Side-chain substitutions in a nanobody against a DUF5666 protein

The target was a DUF5666 domain-containing protein from Pseudonocardiaceae.

Target sequence: MRKLLLLVPVVLLLSGCASEWNGEVRFKVRTIGEISSGPVVALDVDGDKPSGTLEQLTSGVTKPDQLPAGVKVGDVVVCSVRQHDANGFDGGNTETAIGPCKRA

Starting nanobody, numbered sequentially along the chain: QVQLVESGGGLVQAGGSLRLSCAASGFTLSNRLGAWFRRAPGKEREFVAAISASGDSAFYTDSVKGRFTISRDHAKNTVSLQMNSLRPEDTAVYYCATLNEETNTIYWGQGTRVTVSA

Co-folded model of the target and the binder:
Amino acid sequence: MRKLLLLVPVVLLLSGCASEWNGEVRFKVRTIGEISSGPVVALDVDGDKPSGTLEQLTSGVTKPDQLPAGVKVGDVVVCSVRQHDANGFDGGNTETAIGPCKRA
Amino acid sequence: QVQLVESGGGLVQAGGSLRLSCAASGFTLSNRLGAWFRRAPGKEREFVAAISASGDSAFYTDSVKGRFTISRDHAKNTVSLQMNSLRPEDTAVYYCATLNEETNTIYWGQGTRVTVSA
């Protein structure tokens, strides 16, 4: 008697991992402040907000070493942005890196 | 779990005061810049204040200068925002944030709601 071999699909167990998003985002320099550790730059997204981000990206902070020299309030820059879900899929706790940036 | 947890929000009359607190669990704030942002109804999240990792210096957006004071307590692993002379336009969800200056990464809290009634 010939045995019929049936291929049964193997169910892969997916491990929970941190999610990540990357993109280039246009920002306007809103504020440049000076503190004892050096300057800090606050940025607002300029124009359309990026889609598919882990967390809505509307604003952020970065250090001036991520920015072109001579950046002033009101200047527009285009920055590499990475978002990373620090706690996996429990929501709301996203790390965001803004930079490096170039003049728009 | 790594978390930032804001507290101290609520309803307050114009001219009143509130103190917001931001506590970190699962990591220390001692080497991180502390910050507060806010999101008013129908608006985008905007910068409010930042404090250096050491606590020696602070920086504020113009609309809150002289009314708000950011501070930190390394022993309690907290960053706080004292909000005085509150106005209806200060109504917002207030978010604590930290910047790891070595990796240039910002980490956000969940937010606490502040409502200032006329």

All structures and outcomes below were computed rather than measured, so they are plausible but unverified predictions.

Round 1 made the substitution Ala58Gln in the binder's CDR2, and the variant's predicted hold on the target was far weaker. Alanine had only grazed target Ile35, and with glutamine the binder could not be placed reliably. The longer side chain may have lacked room. The starting design remained the reference, meaning the best design so far.

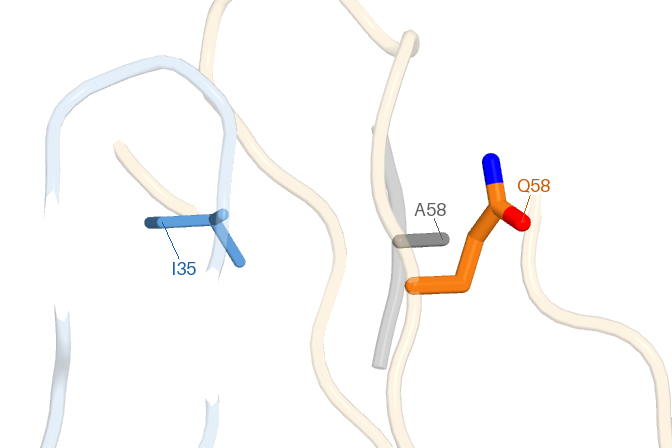
Ala58Gln beside target Ile35, with the old side chain gray, the new one orange and the target blue. Here and below, any dashes link polar atoms that lie close in one sampled model; only those that persist from model to model count as bonds in the text.

In round 2, the binder bearing Leu33Met in CDR1 was predicted to stick less well than the reference. Leucine had rested against target Ile35 and Val40, whereas the variant had no dependable pose. Methionine is also hydrophobic, so the patch may have preferred leucine's compact, branched shape.

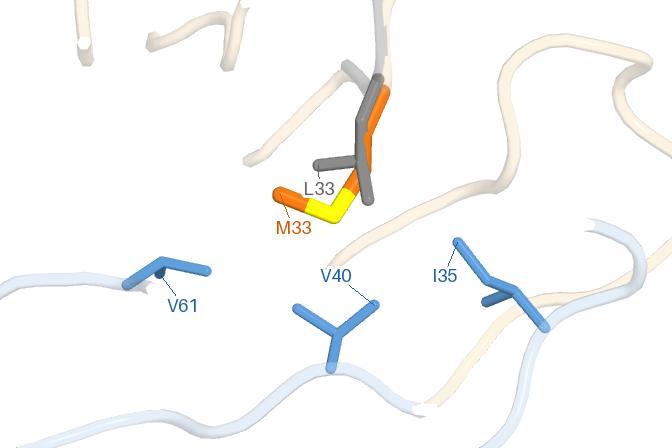
Leu33Met with target Ile35, Val40 and Val61.

In round 3, Ala58Phe/Glu101Ser appeared to impair modelled binding severely. Binder Glu101, in CDR3, had formed a hydrogen bond with target Ser37 and a salt bridge with target Lys63. Serine cannot supply that charge, and phenylalanine added bulk near target Ile35. The variant's placement was uncertain, and either change could have been responsible.

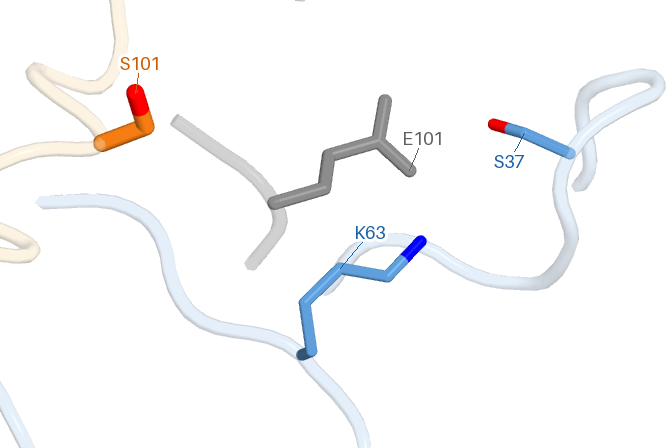
Glu101Ser overlaid on the reference pose, with target Ser37 and Lys63.

In the Leu33Trp variant of round 4, the binder's computed hold was far weaker. No convincing arrangement replaced leucine's contacts with target Ile35 and Val40. Together with round 2, this suggested that fit mattered more here than sheer hydrophobic surface.

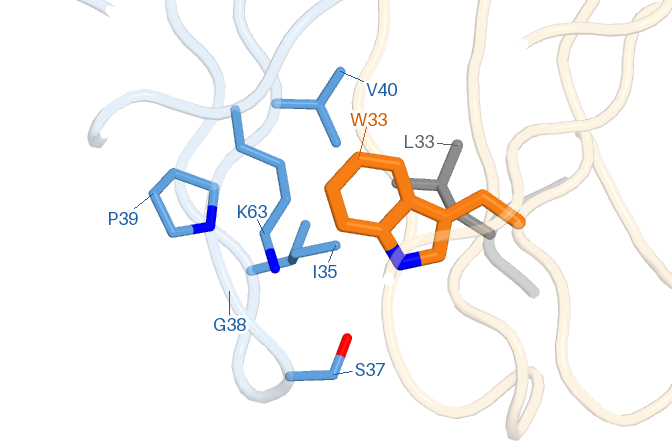
Leu33Trp among target residues including Ile35, Pro39 and Val40.

In round 5, the binder bearing Glu101Ala/Thr105Pro was expected to stick far worse than the reference. Alanine removed the carboxylate that had engaged target Ser37 and Lys63. Proline replaced a threonine lying against target Ala97 and may have strained CDR3, although no reliable structure emerged to test that idea.

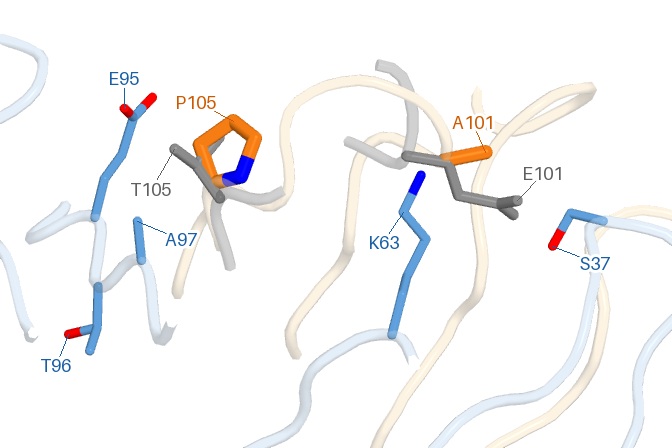
Glu101Ala/Thr105Pro with target Ser37, Lys63, Glu95, Thr96 and Ala97.

In round 6, Ala58Ile/Leu99Val appeared to reduce predicted binding sharply. Isoleucine enlarged the side chain near target Ile35, while valine shortened a CDR3 residue that had touched target Lys63. The pose was unresolved, and the two effects could not be separated.

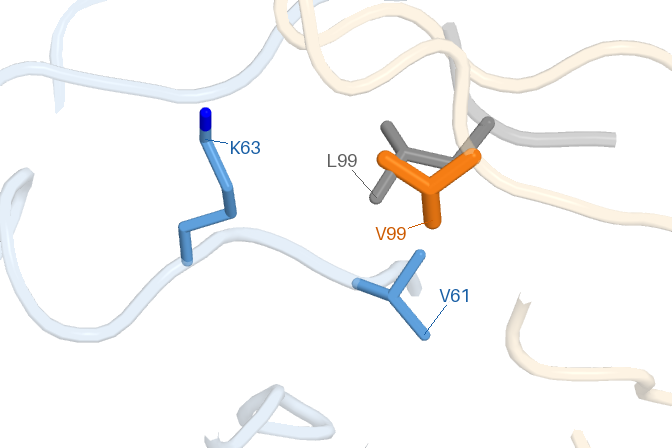
Leu99Val with target Val61 and Lys63.

In the Asn31Thr/Thr105Val variant of round 7, the binder's predicted hold was stronger. Binder position 31, in CDR1, made no lasting contact before or after. At position 105, replacing a hydroxyl with a methyl shifted the packing from target Ala97 to Glu95. Binder Phe59 gained target Ile35 and Val40 while losing Ile32, and binder Asn104 lost hydrogen bonds to target Thr62 and the Ile98 backbone. Valine's location made it the likelier contributor, but neither substitution was tested alone. Both were carried forward in the new reference.

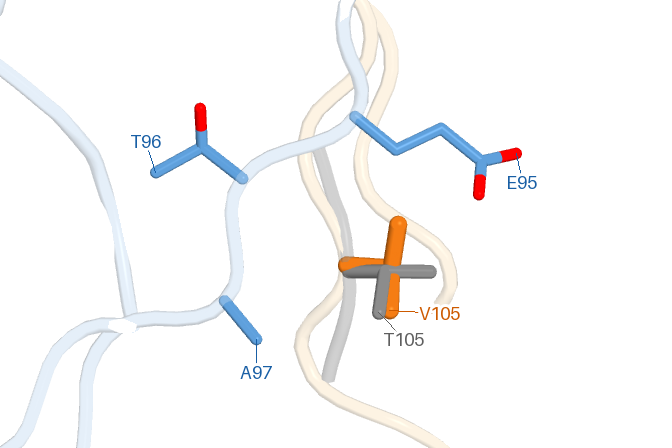
Thr105Val with target Glu95, Thr96 and Ala97.

In round 8, the binder bearing Leu99Trp was predicted to stick worse than the reference. Tryptophan kept leucine's contacts with target Val61 and Lys63 and also reached Val40 and Thr62. However, among other shifts, binder Glu101 exchanged its salt bridge with target Lys63 for a backbone hydrogen bond. The added packing may not have repaid the disturbance to its neighbours.

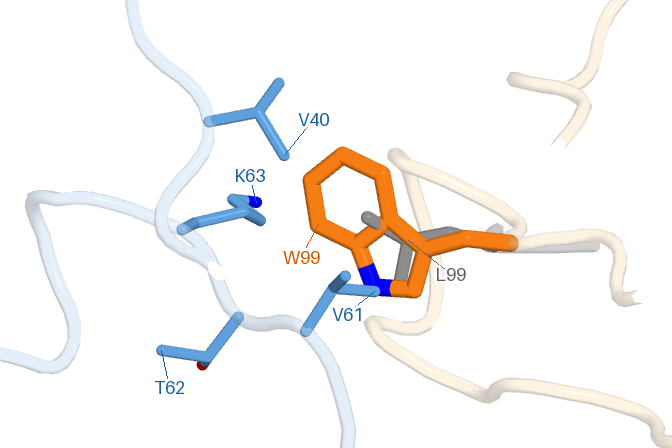
Leu99Trp with target Val40, Val61, Thr62 and Lys63.

In round 9, Asp56Lys in CDR2 appeared to impair computed binding greatly. Aspartate had formed a hydrogen bond with target Ser36, and the variant could not be positioned with confidence. Lysine is longer, oppositely charged and unable to accept such a bond, which probably made it a poor replacement.

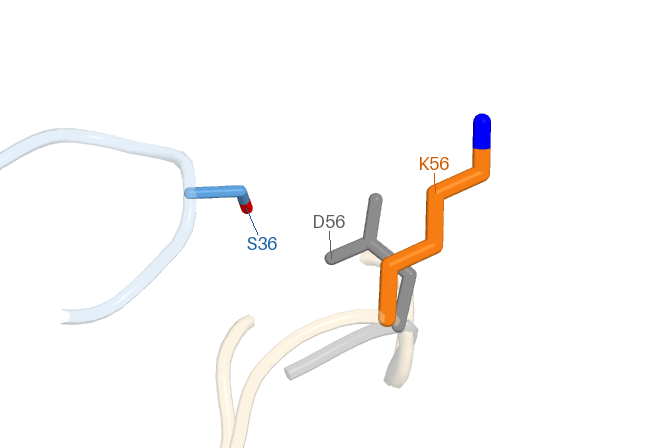
Asp56Lys overlaid on the reference pose, with target Ser36.

In the Asp56Glu/Phe59Arg variant of round 10, the binder's modelled hold was far weaker. Glutamate kept the charge near target Ser36 but lengthened the side chain. Arginine put a charge where a CDR2 ring had covered target Thr31, Gly33, Ile35 and Val40. Either might have spoiled the fit, and no trustworthy pose was found.

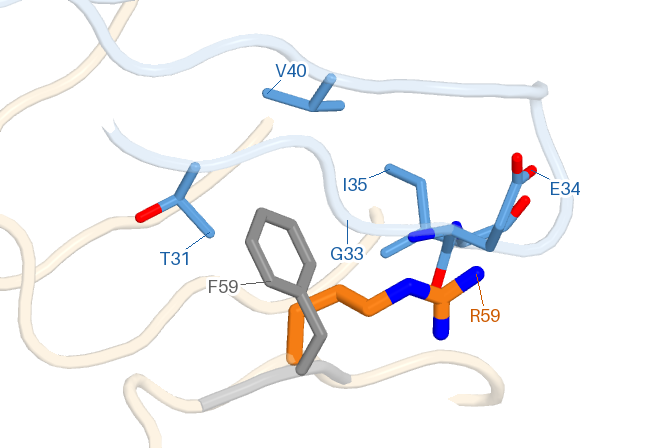
Phe59Arg overlaid on the reference pose, with target Thr31, Gly33, Ile35 and Val40.

In round 11, the binder bearing Ile106Val in CDR3 was expected to stick less well than the reference. Isoleucine had packed against target Gly60, Val61 and Ile98. Valine, one carbon smaller, reached only Val61, although the main-chain hydrogen bond to target Thr96 survived. CDR2 also lost packing against target Ile35 and Val40. The smaller residue probably left a hydrophobic site underfilled.

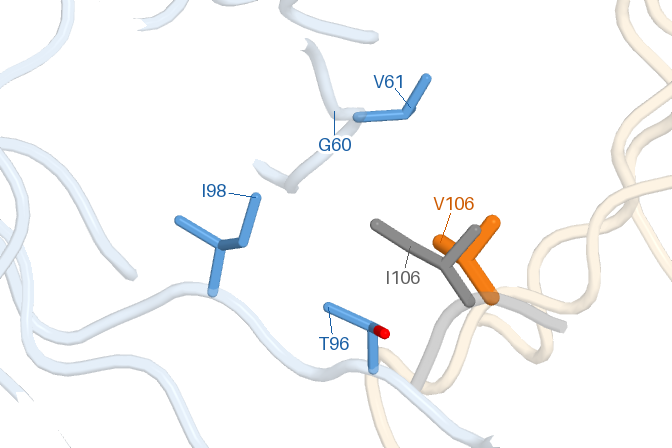
Ile106Val with target Gly60, Val61, Thr96 and Ile98.

In round 12, Leu33Lys/Ile106Leu appeared to weaken predicted binding drastically. Lysine brought a charge to the position facing target Ile35 and Val40, while leucine altered the branching beside target Gly60, Val61 and Ile98. Burying a charge is usually costly, but with two changes and an uncertain pose the cause stayed open.

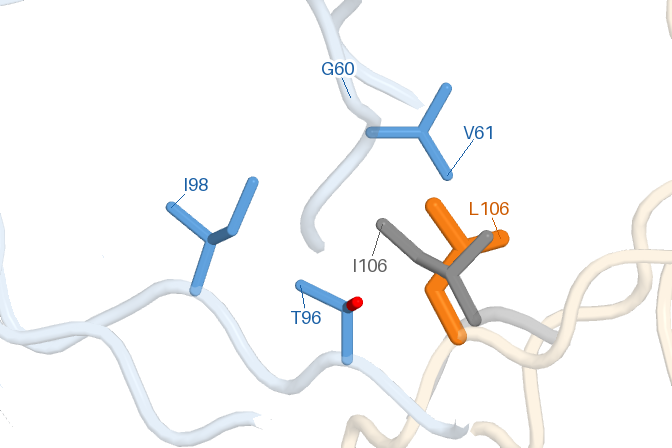
Ile106Leu with target Gly60, Val61, Thr96 and Ile98.

In the Ser57Asp variant of round 13, the binder's computed hold was weaker. This CDR2 position still touched target Ile35 and bonded to the backbone of target Ser36, but its hydrogen bond to that serine's side chain disappeared. Binder Asp56 also lost its bond to the same serine. Two adjacent carboxylates may have repelled each other and unsettled the loop.

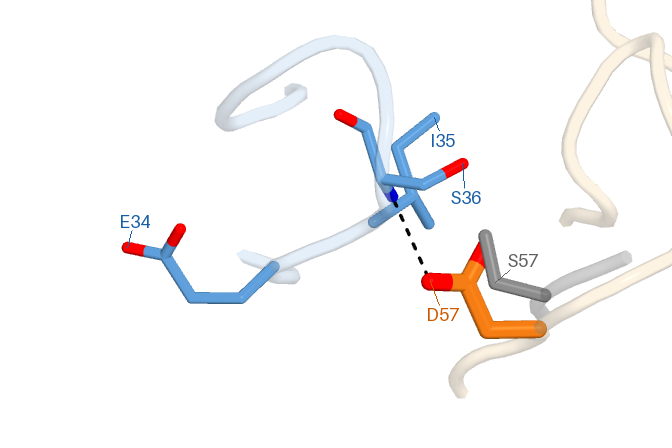
Ser57Asp with target Glu34, Ile35 and Ser36.

In round 14, Ile106Phe appeared to improve predicted binding greatly. The ring retained the contacts with target Gly60, Val61 and Ile98 and added packing against target Thr96, while the backbone hydrogen bond to that residue persisted. A few contacts elsewhere were lost, including a hydrogen bond from binder Ser57 to target Ser36. Read alongside round 11, the result suggested that this site rewarded fuller hydrophobic packing. The substitution joined Asn31Thr/Thr105Val in the reference.

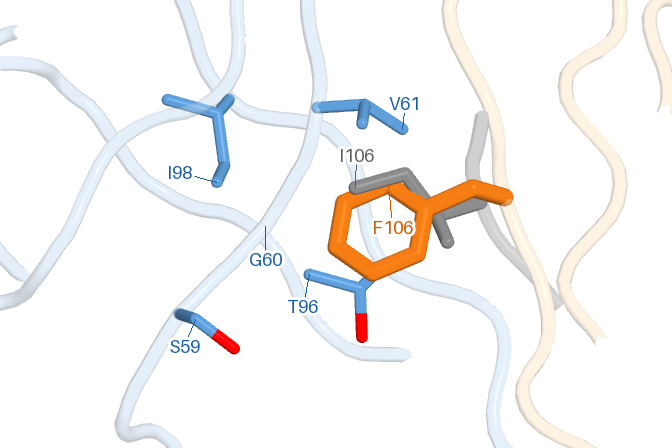
Ile106Phe with target Ser59, Gly60, Val61, Thr96 and Ile98.

In the Ser54Phe variant of round 15, the binder's predicted hold was essentially unchanged. This CDR2 serine had only brushed target Ser36, and phenylalanine found no steady partner. A large ring presumably offered little without a surface to lie against, and it was not kept.

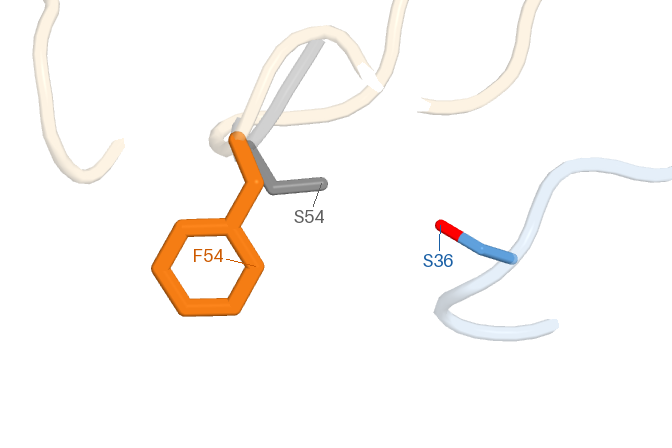
Ser54Phe with target Ser36.

In round 16, the binder bearing Ala53Trp/Val105Thr was predicted to stick far worse than the reference. Binder position 53, in CDR2, had no persistent target contact in either form. The restored threonine still packed against target Glu95, and it added a hydrogen bond there and a contact with target Ala97. These contacts did not explain the decline, which could not be assigned to either substitution.

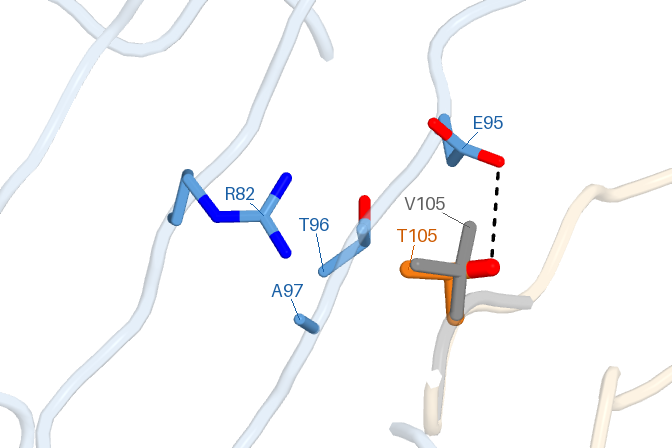
Val105Thr with target Arg82, Glu95, Thr96 and Ala97.

In round 17, Asp56Ile appeared to impair modelled binding. The nonpolar side chain gave up the hydrogen bond to target Ser36 and made no stable contact in return. Binder Glu101 also lost its salt bridge with target Lys63. As in round 9, a short hydrogen-bond acceptor seemed to suit this position better.

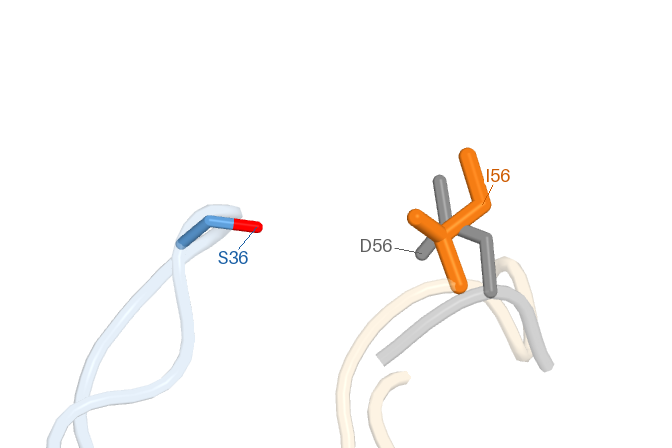
Asp56Ile with target Ser36.

In the Phe59Leu/Tyr107Trp variant of round 18, the binder's expected hold was far weaker. Leucine kept contact with target Gly33 but no longer reached Thr31. In CDR3, tryptophan still lay against target Asn93 and Glu95, but lost tyrosine's packing with Thr94 and its hydrogen bond to Glu95. Binder Asp56 also lost its hydrogen bond, and binder Glu101 its salt bridge. Both substitutions could have contributed.

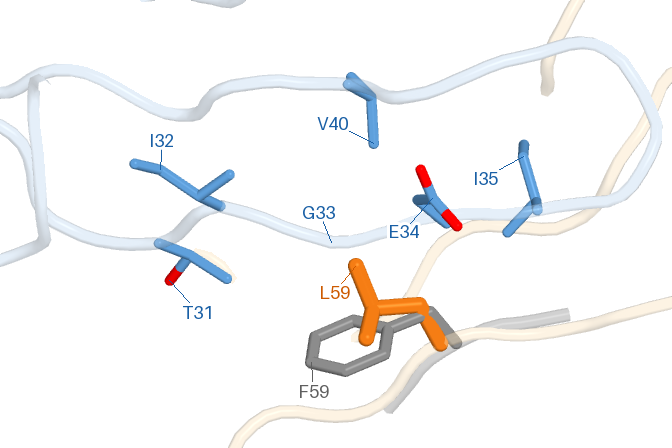
Phe59Leu among target residues including Thr31, Gly33, Ile35 and Val40.

In round 19, the binder bearing Ser54Lys was predicted to stick about as well as the reference. Serine's faint contact with target Ser36 gave way to no regular contact, again suggesting a peripheral position. The salt bridge from binder Glu46 to target Arg30 disappeared without evident cost. The reference was retained.

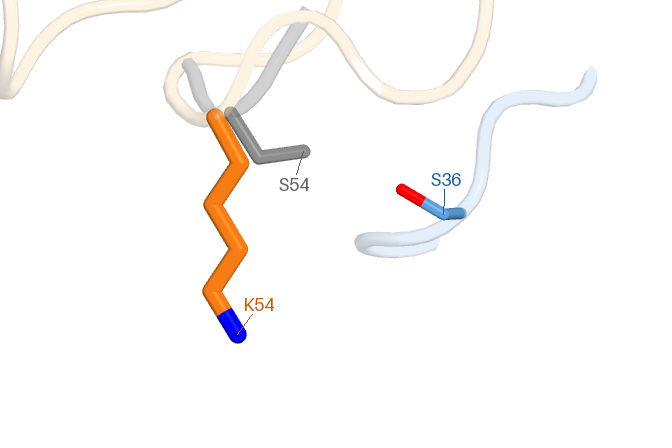
Ser54Lys with target Ser36.

The best design overall came from round 14 and carried Asn31Thr/Thr105Val/Ile106Phe. It was predicted to bind far better than the starting nanobody, with a confidently modelled interface.

Final sequence: QVQLVESGGGLVQAGGSLRLSCAASGFTLSTRLGAWFRRAPGKEREFVAAISASGDSAFYTDSVKGRFTISRDHAKNTVSLQMNSLRPEDTAVYYCATLNEETNVFYWGQGTRVTVSA

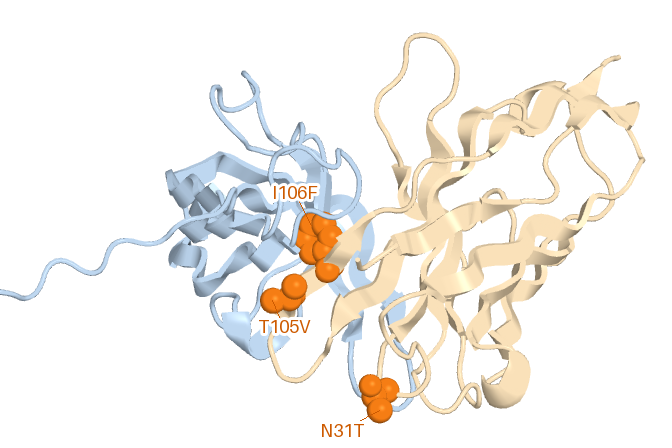
The final complex, with the target pale blue, the binder pale orange and the Asn31Thr/Thr105Val/Ile106Phe side chains as orange spheres.

Against this target, the predictions most clearly favored phenylalanine at binder position 106, covering target Gly60, Val61, Thr96 and Ile98 while its backbone paired with Thr96. Beside it they favored Val105 and Tyr107 against target Glu95, although both were judged only in double substitutions. Elsewhere in CDR3, the preferred design placed a medium-sized hydrophobic residue, Leu99, and an acidic one, Glu101, against target Lys63. Binder Asn104 supplied hydrogen bonds, while in the framework Phe37 and Phe47 supplied packing and Glu44 and Glu46 salt bridges, but none of these five was varied.

Around target Ile35 and Ser36, the predictions favored leucine at binder position 33, the short hydrogen-bonding side chains of Asp56 and Ser57, a small Ala58 and, less certainly, the ring of Phe59. Binder position 54 tolerated very different residues without benefit. The changes to avoid, on this computed evidence, were enlarging binder positions 33, 58 or 99, shrinking 106, making 56 basic or nonpolar, and adding a second acid at 57.